Designing a minibinder against a Lewinellaceae rhodanese domain

A tryptophan set among tyrosines and charged side chains marks this site on a rhodanese domain-containing protein from Lewinellaceae. The binder is a helical miniprotein of 64 residues. All structures and binding outcomes here are computed predictions, with no measurements behind them.

Target sequence: MSISLLRSAGFCLLMLAGVSCQSQPVPKELATSYSPLNEKLARTISADEYAISPTTAQGLDAPIYLDARETEEYQVSHLPGAVMIGYDRPNYKLLDGFAQDRPVVVYCTIGYRSERIAKKLRERGFEKVYNLYGSIYAWSLAGLPLEDAKGQPTERVHTYNKKWGSYLPESVEKVY

Starting binder: QETMIEILERILRFAEQQRAAGDDSFLLDYIIYLLHMQLEDGAPNEKPIRRLRRKLRRWFAENN

Modelled complex:
């Protein structure tokens, strides 16, 4: 190889070493206390300017919490006062009575569905729409309150199956 | 005999083909997500399979 190609090959080797860290760690301000969840989050959703932690969400002024999950997930537990918007048939009419500058926090299980709903709401003119990074999983890990279908406190979290439950520590009460 | 995993993989290939052909609906996106969730587990579970089946039936009905 020419010297030019050797330099390029050497640079590619350095970039390959850097690429092996392609799955960048979750930013410190978004990270949860549970590494397996952080690893799943880093490969699943964006840590962009619209991603916020549970702590940051609690600091917002009168936020609207939107649940982008299904009814059976919501009924197990949901964020206090959260309203179901759904995912595959989103109920955008829920927001017709709210100012478009009011903070909106969308969540689902870990943030996949809610990231997409949040983007769609921004396209519809809502100015302050965030994805709860790690969603109900991160909220639960932060020790924040959850409500059941009757509005009563609960610690249960819907996790689909055993594998998806493994993204939460055994101390969390899981339903699937 | 085709295993449940092989069936789900075939459905996933078909769903991804439809997305590549221009179906950008949240319904198809959700179907693909549910398929990946089941295949990640390596041992598909009955309850999530029922949800996936309902979404597939609806998607098929809306596209026929």
């Amino acid at each position: 190889m020419s010297i030019s190609l050797l330099r390029s090959a050497g640079f590619c080797l350095l970039m390959l070493a850097g690429v092996s860290c392609q799955s960048q760690p979750v930013p410190k301000e978004l990270a949860t206390s549970y590494s397996p969840l952080n690893e799943k989050l880093a490969r699943t959703i964006s840590a962009d300017e619209y991603a916020i932690s549970p702590t940051t969400a609690q600091g917002l002024d009168a936020p609207i919490y939107l649940d982008a999950r299904e009814t059976e997930e919501y009924q197990v537990s949901h964020l206090p006062g959260a309203v179901m918007i759904g995912y595959d048939r989103p109920n955008y009419k829920l927001l017709d009575g709210f100012a478009q500058d009011r903070p909106v926090v969308v969540y689902c299980t870990i943030g996949y569905r809610s990231e997409r709903i949040a983007k769609k709401l921004r396209e519809r003119g809502f100015e302050k729409v965030y994805n709860l990074y790690g969603s109900i999983y991160a909220w639960s890990l932060a020790g924040l309150p959850l409500e059941d279908a009757k509005g009563q406190p609960t610690e249960r979290v819907h996790t689909y199956n055993k594998k998806w439950g493994s993204y939460l520590p055994e101390s969390v009460e899981k339903v699937y | 005999q085709e295993t449940m995993i092989e069936i789900l993989e075939r459905i996933l290939r078909f769903a991804e083909q439809q997305r590549a052909a221009g179906d950008d609906s949240f319904l198809l996106d959700y179907i693909i997500y549910l398929l990946h969730m089941q295949l990640e587990d390596g041992a598909p579970n009955e309850k999530p399979i029922r949800r996936l089946r309902r979404k597939l039936r609806r998607w098929f009905a809306e596209n026929n």

The binder faces the target with its second and third helices. Each step makes one or more substitutions in the incumbent, the best binder so far.

1. In which direction does L27Y push binding? Result: Sharply downward, by prediction. Leu27, on the binder's second helix, rests against target Asp88. With tyrosine there, the binder has no dependable modelled placement, perhaps because the larger ring is hard to accommodate.

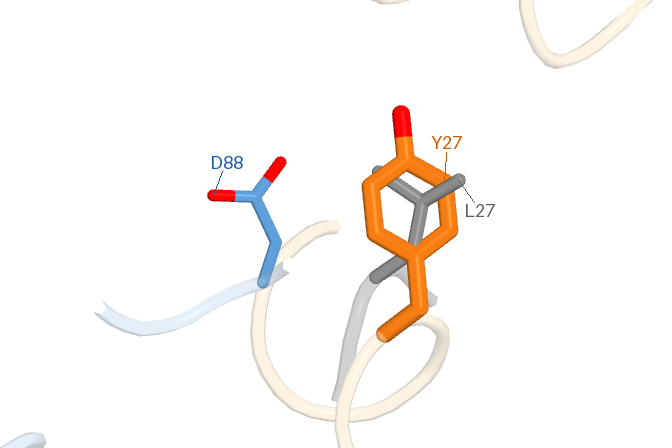
L27Y overlaid on the earlier pose, with the old side chain gray, the new one orange and target Asp88 blue. Throughout, dashed lines are the polar contacts of just the one model drawn; only those that persist from model to model count as bonds in the text.

2. Does M37Q/R54K reduce the binder's hold on the target? Result: Yes, the predicted hold is greatly reduced. Met37 in helix 2 lies against target Tyr160 and Trp164, while Arg54 in helix 3 has no lasting contact. The variant's position is uncertain. Losing methionine's nonpolar packing is the likelier cause, though this step does not separate the substitutions.

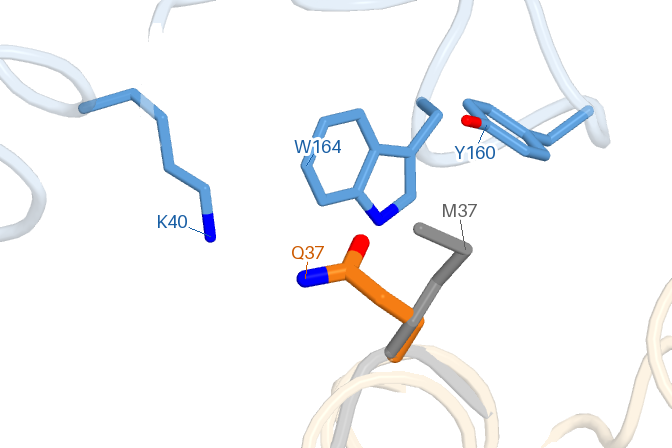
M37Q overlaid on the earlier pose, with target Lys40, Tyr160 and Trp164.

3. Which way does affinity move with M37N? Result: Predicted affinity falls steeply. Binder position 37 now changes alone, and no reliable complex emerges. Short, polar asparagine probably cannot cover target Tyr160 and Trp164 as flexible methionine does.

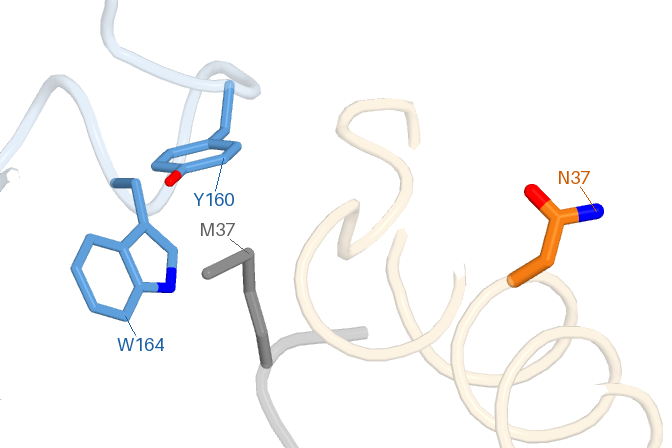
M37N overlaid on the earlier pose, with target Tyr160 and Trp164.

4. What does D29L do to the strength of the complex? Result: It is predicted to weaken it greatly. Asp29 in helix 2 hydrogen-bonds to target Tyr87 and Tyr112 and forms a salt bridge with Arg116. Leucine is of similar size but can do neither, which may explain why the variant cannot be placed with confidence.

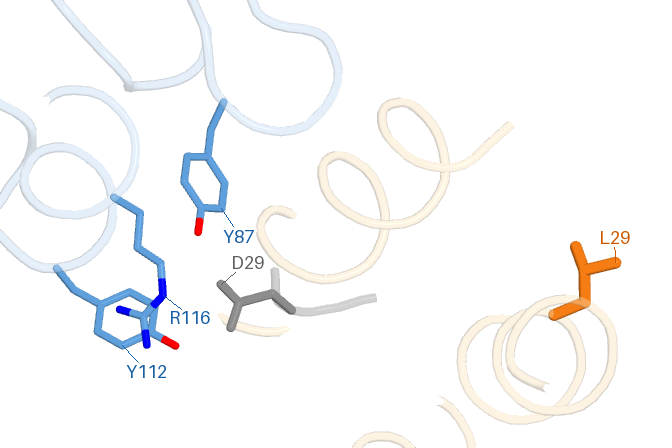
D29L overlaid on the earlier pose, with target Tyr87, Tyr112 and Arg116.

5. In which direction does R58E push binding? Result: Downward, as computed. Arg58 in helix 3 pairs with target Asp88 but also sits near the like charge of target Arg89. Glutamate's contacts are uncertain, but the outcome suggests that complementing Asp88 matters more than relieving that repulsion.

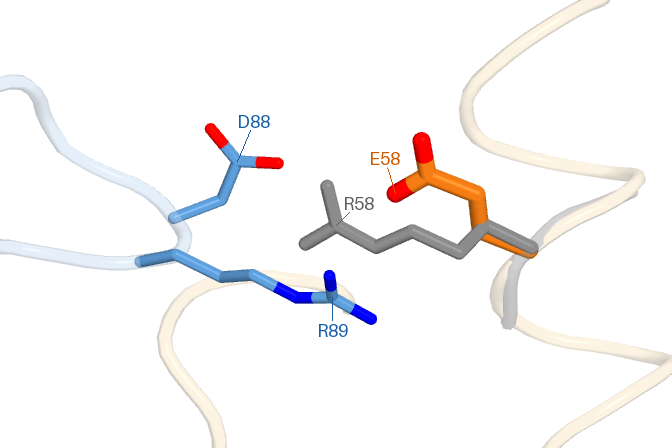
R58E overlaid on the earlier pose, with target Asp88 and Arg89.

6. Does Y33V loosen the binder's hold? Result: Yes, the modelled hold is far looser. Tyr33 in helix 2 touches target Tyr112 and Trp164. Valine is probably too short to span those rings and is less suited to a helix, and no convincing bound arrangement appears.

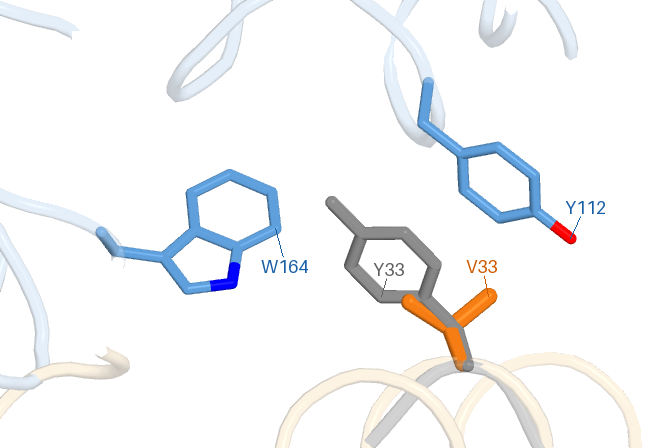
Y33V overlaid on the earlier pose, with target Tyr112 and Trp164.

7. Which way does affinity move with Q38E? Result: Predicted affinity rises steeply, and this variant becomes the incumbent. Gln38 in helix 2 only grazes target Asn161, whereas Glu38 hydrogen-bonds to it, carboxylate being a good acceptor. Further hydrogen bonds join the binder's Met37 backbone to target Asn161, binder Glu40 to target Trp164, and binder Asp41 to the target's Lys163 backbone. The gain may reflect this whole stretch seating better.

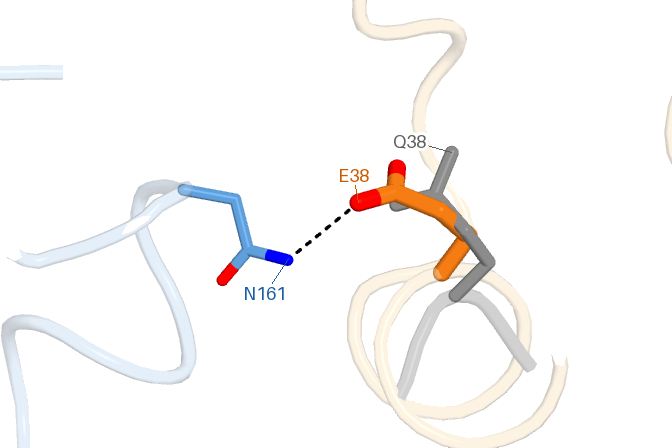
Q38E with target Asn161.

8. What does L27Y/P48M do to the strength of the complex? Result: The modelled complex is much weaker. In the incumbent, Leu27 meets target Asp88 and Pro48 in helix 3 just brushes target Tyr160. The variant has no trustworthy placement. L27Y alone is harmful in step 1, so the effect of P48M is unclear.

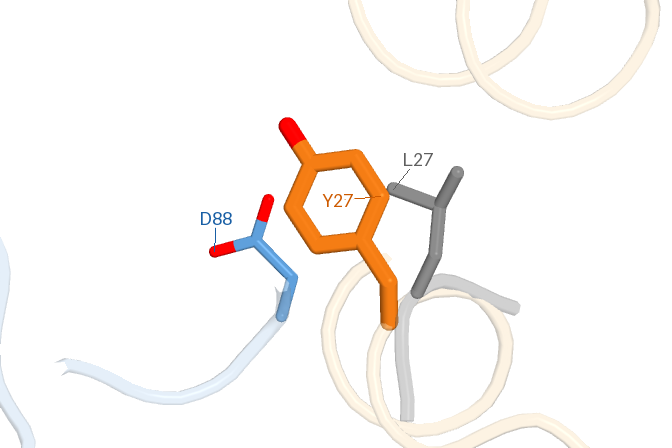
L27Y overlaid on the earlier pose, with target Asp88.

9. In which direction does E40Q/K55R push binding? Result: Far downward, by prediction. Glu40 in helix 2 forms a salt bridge with target Lys40 and hydrogen bonds with Trp164 and Tyr167. Lys55 in helix 3 pairs with target Glu70 and Asp88. Glutamine removes a charge, while arginine keeps one in a bulkier shape. The new geometry is unresolved, and either could be responsible.

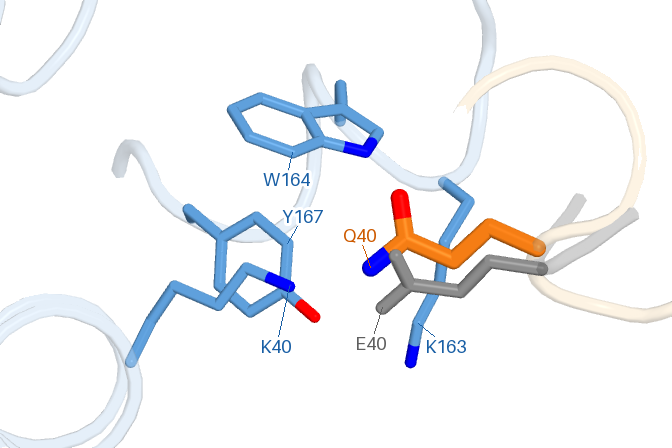
E40Q overlaid on the earlier pose, with target Lys40, Lys163, Trp164 and Tyr167.

10. Does L27Y alone reduce the hold once the binder carries Glu38? Result: Yes, the expected hold is greatly reduced. Leucine's contact with target Asp88 again gives way to an uncertain placement. The added hydrogen bonds farther along helix 2 apparently do not compensate.

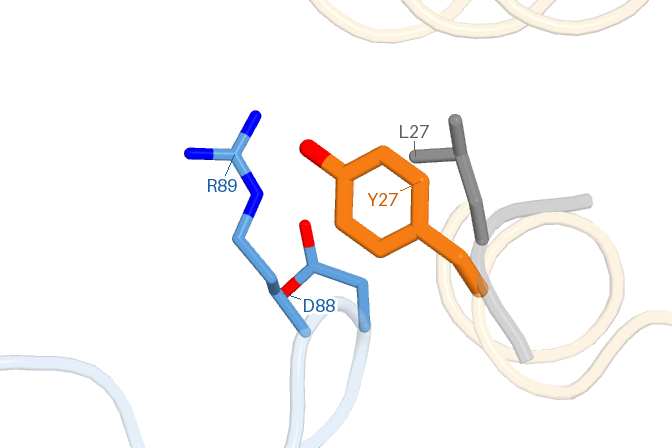
L27Y overlaid on the earlier pose, with target Asp88 and Arg89.

11. Which way does affinity move with Y30H/N45D? Result: Upward, as computed, and both substitutions join Glu38 in the incumbent. In helix 2, His30 trades tyrosine's hydrogen bonds to target Glu70 and Arg113 for one to Asp88, while still lying against Glu70, Tyr87 and Arg113. In the binder's loop, Asn45 hardly reaches target Asn161, but Asp45 hydrogen-bonds to target Tyr176.

Elsewhere, binder Lys47 bonds to the Tyr176 backbone, and binder Phe26 and Leu34 gain packing on target Asp88 and Tyr160, respectively. Binder Arg51 loses its salt bridges to target Glu70 and Glu73. Neither substitution can take the credit alone.

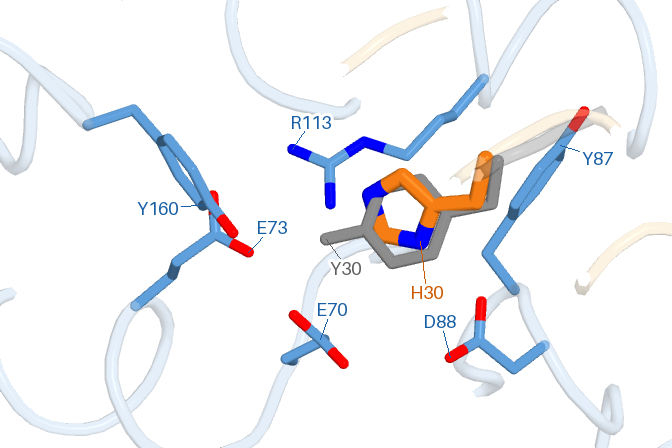
Y30H with target Glu70, Glu73, Tyr87, Asp88, Arg113 and Tyr160.

12. What does H30N do to the strength of the complex? Result: Nothing notable is predicted, and the incumbent keeps His30. Asn30 retains the hydrogen bond to target Asp88 and the contact with Tyr87, but no longer leans on Glu70 or Arg113. Binder Lys55 gains packing against Asp88. Donating a hydrogen bond may matter more at position 30 than having a ring.

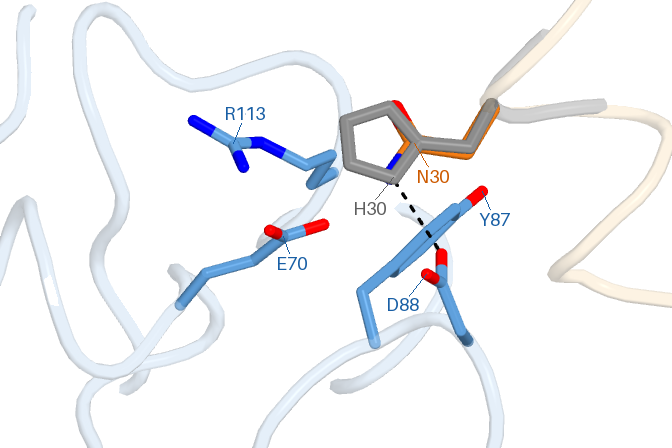
H30N with target Glu70, Tyr87, Asp88 and Arg113.

13. In which direction does D29V/L34A push binding? Result: Predicted binding drops sharply. Valine cannot reproduce Asp29's polar bonds to target Tyr87, Tyr112 and Arg116, and alanine shortens the helix 2 side chain that reaches target Tyr160. No reliable complex emerges. Step 4 suggests that losing Asp29 could suffice, leaving the cost of L34A unknown.

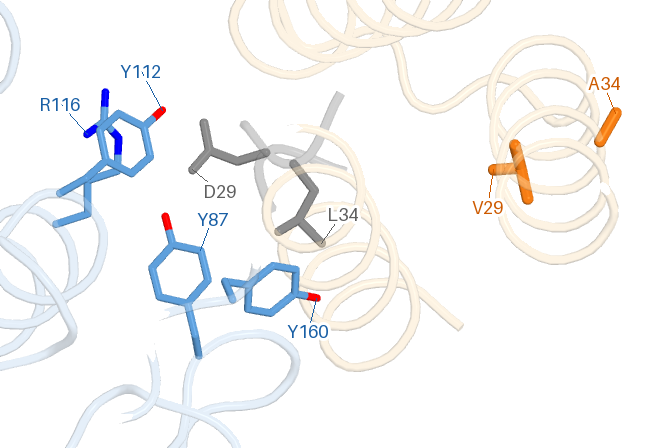
D29V/L34A overlaid on the earlier pose, with target Tyr87, Tyr112, Arg116 and Tyr160.

14. Does L27Y loosen the hold of a binder that also carries His30 and Asp45? Result: Yes, the computed hold is far looser. This time the variant can be placed, and Tyr27 rests on target Asp88 as leucine does. However, binder Phe26 loses its contact with Asp88, and binder Asp41 loses its packing and hydrogen bond with target Lys163. The ring may shift the helix, though these contacts do not fully explain so large a drop.

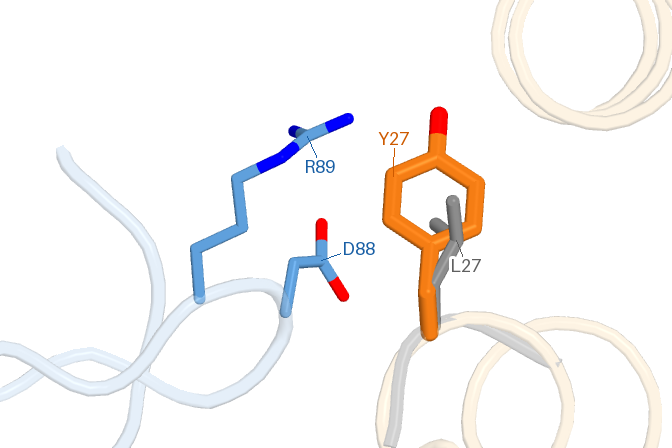
L27Y with target Asp88 and Arg89.

15. Which way does affinity move with F26R? Result: Predicted affinity falls a long way. Phe26 in helix 2 nestles among target Tyr87, Asp88, Pro90, Arg116, Ile117 and Lys120. The variant's position is uncertain, but arginine probably sacrifices the ring's packing and brings positive charge close to Arg116 and Lys120.

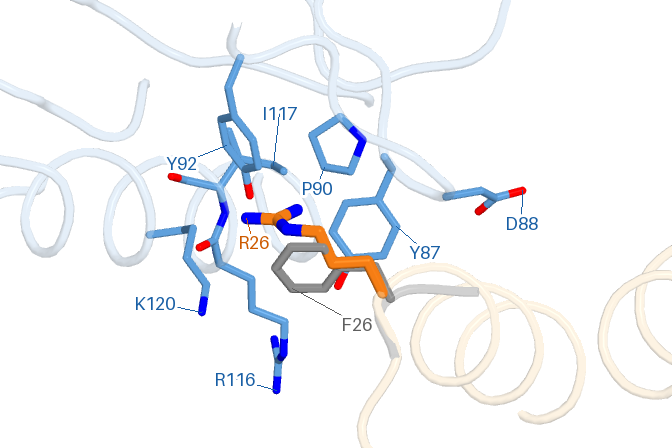
F26R overlaid on the earlier pose, with target Tyr87, Asp88, Pro90, Tyr92, Arg116, Ile117 and Lys120.

16. What does H30F/P48M do to the strength of the complex? Result: It weakens the modelled complex. Phe30 still touches target Tyr87 and Arg113 but loses histidine's hydrogen bond to Asp88 and contact with Glu70. Binder position 48 moves from target Asn161 to Tyr160, which binder Leu34 and Met37 no longer touch. New contacts, including a salt bridge from binder Arg51 to target Glu70, apparently do not make up the loss. Either substitution could be at fault.

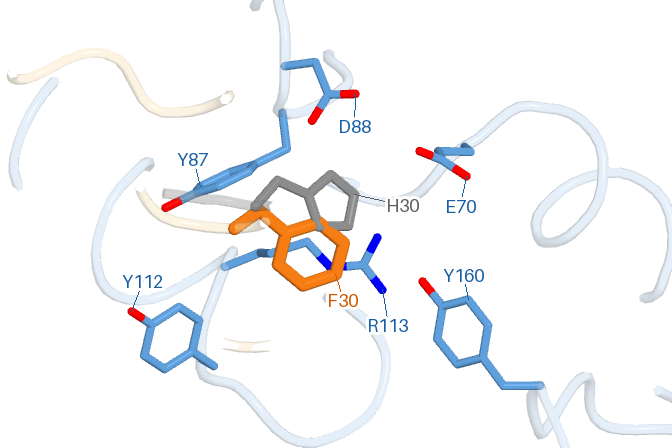
H30F with target Glu70, Tyr87, Asp88, Tyr112, Arg113 and Tyr160.

The best design overall comes from step 11, carries Y30H/Q38E/N45D and is predicted to bind far better than the starting binder.

Final binder: QETMIEILERILRFAEQQRAAGDDSFLLDHIIYLLHMELEDGAPDEKPIRRLRRKLRRWFAENN

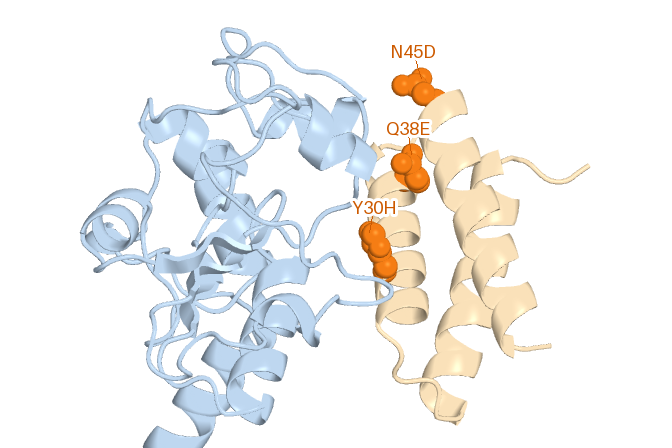
The final complex, with the target pale blue, the binder pale orange and the Y30H/Q38E/N45D side chains as orange spheres.

The predictions favor a second helix that combines packing with well-placed polar groups. For packing, they favor phenylalanine at binder position 26 beside target Tyr87, Pro90 and Ile117, and leucine at 27. Tyrosine at 33 and methionine at 37 cover the aromatic patch around target Trp164.

Among polar groups, they favor aspartate at 29 for target Tyr87, Tyr112 and Arg116, and glutamate at 38 for target Asn161. Target Asp88 appears well served by histidine or asparagine at 30 and by arginine at 58 in the third helix. Binder Leu34, Glu40, Asp45 and Lys55 also make contacts, but none is tested alone.

The predictions argue against tyrosine at binder position 27, arginine at 26, a nonpolar residue at 29, valine at 33, a polar amide at 37 and charge reversal at 58.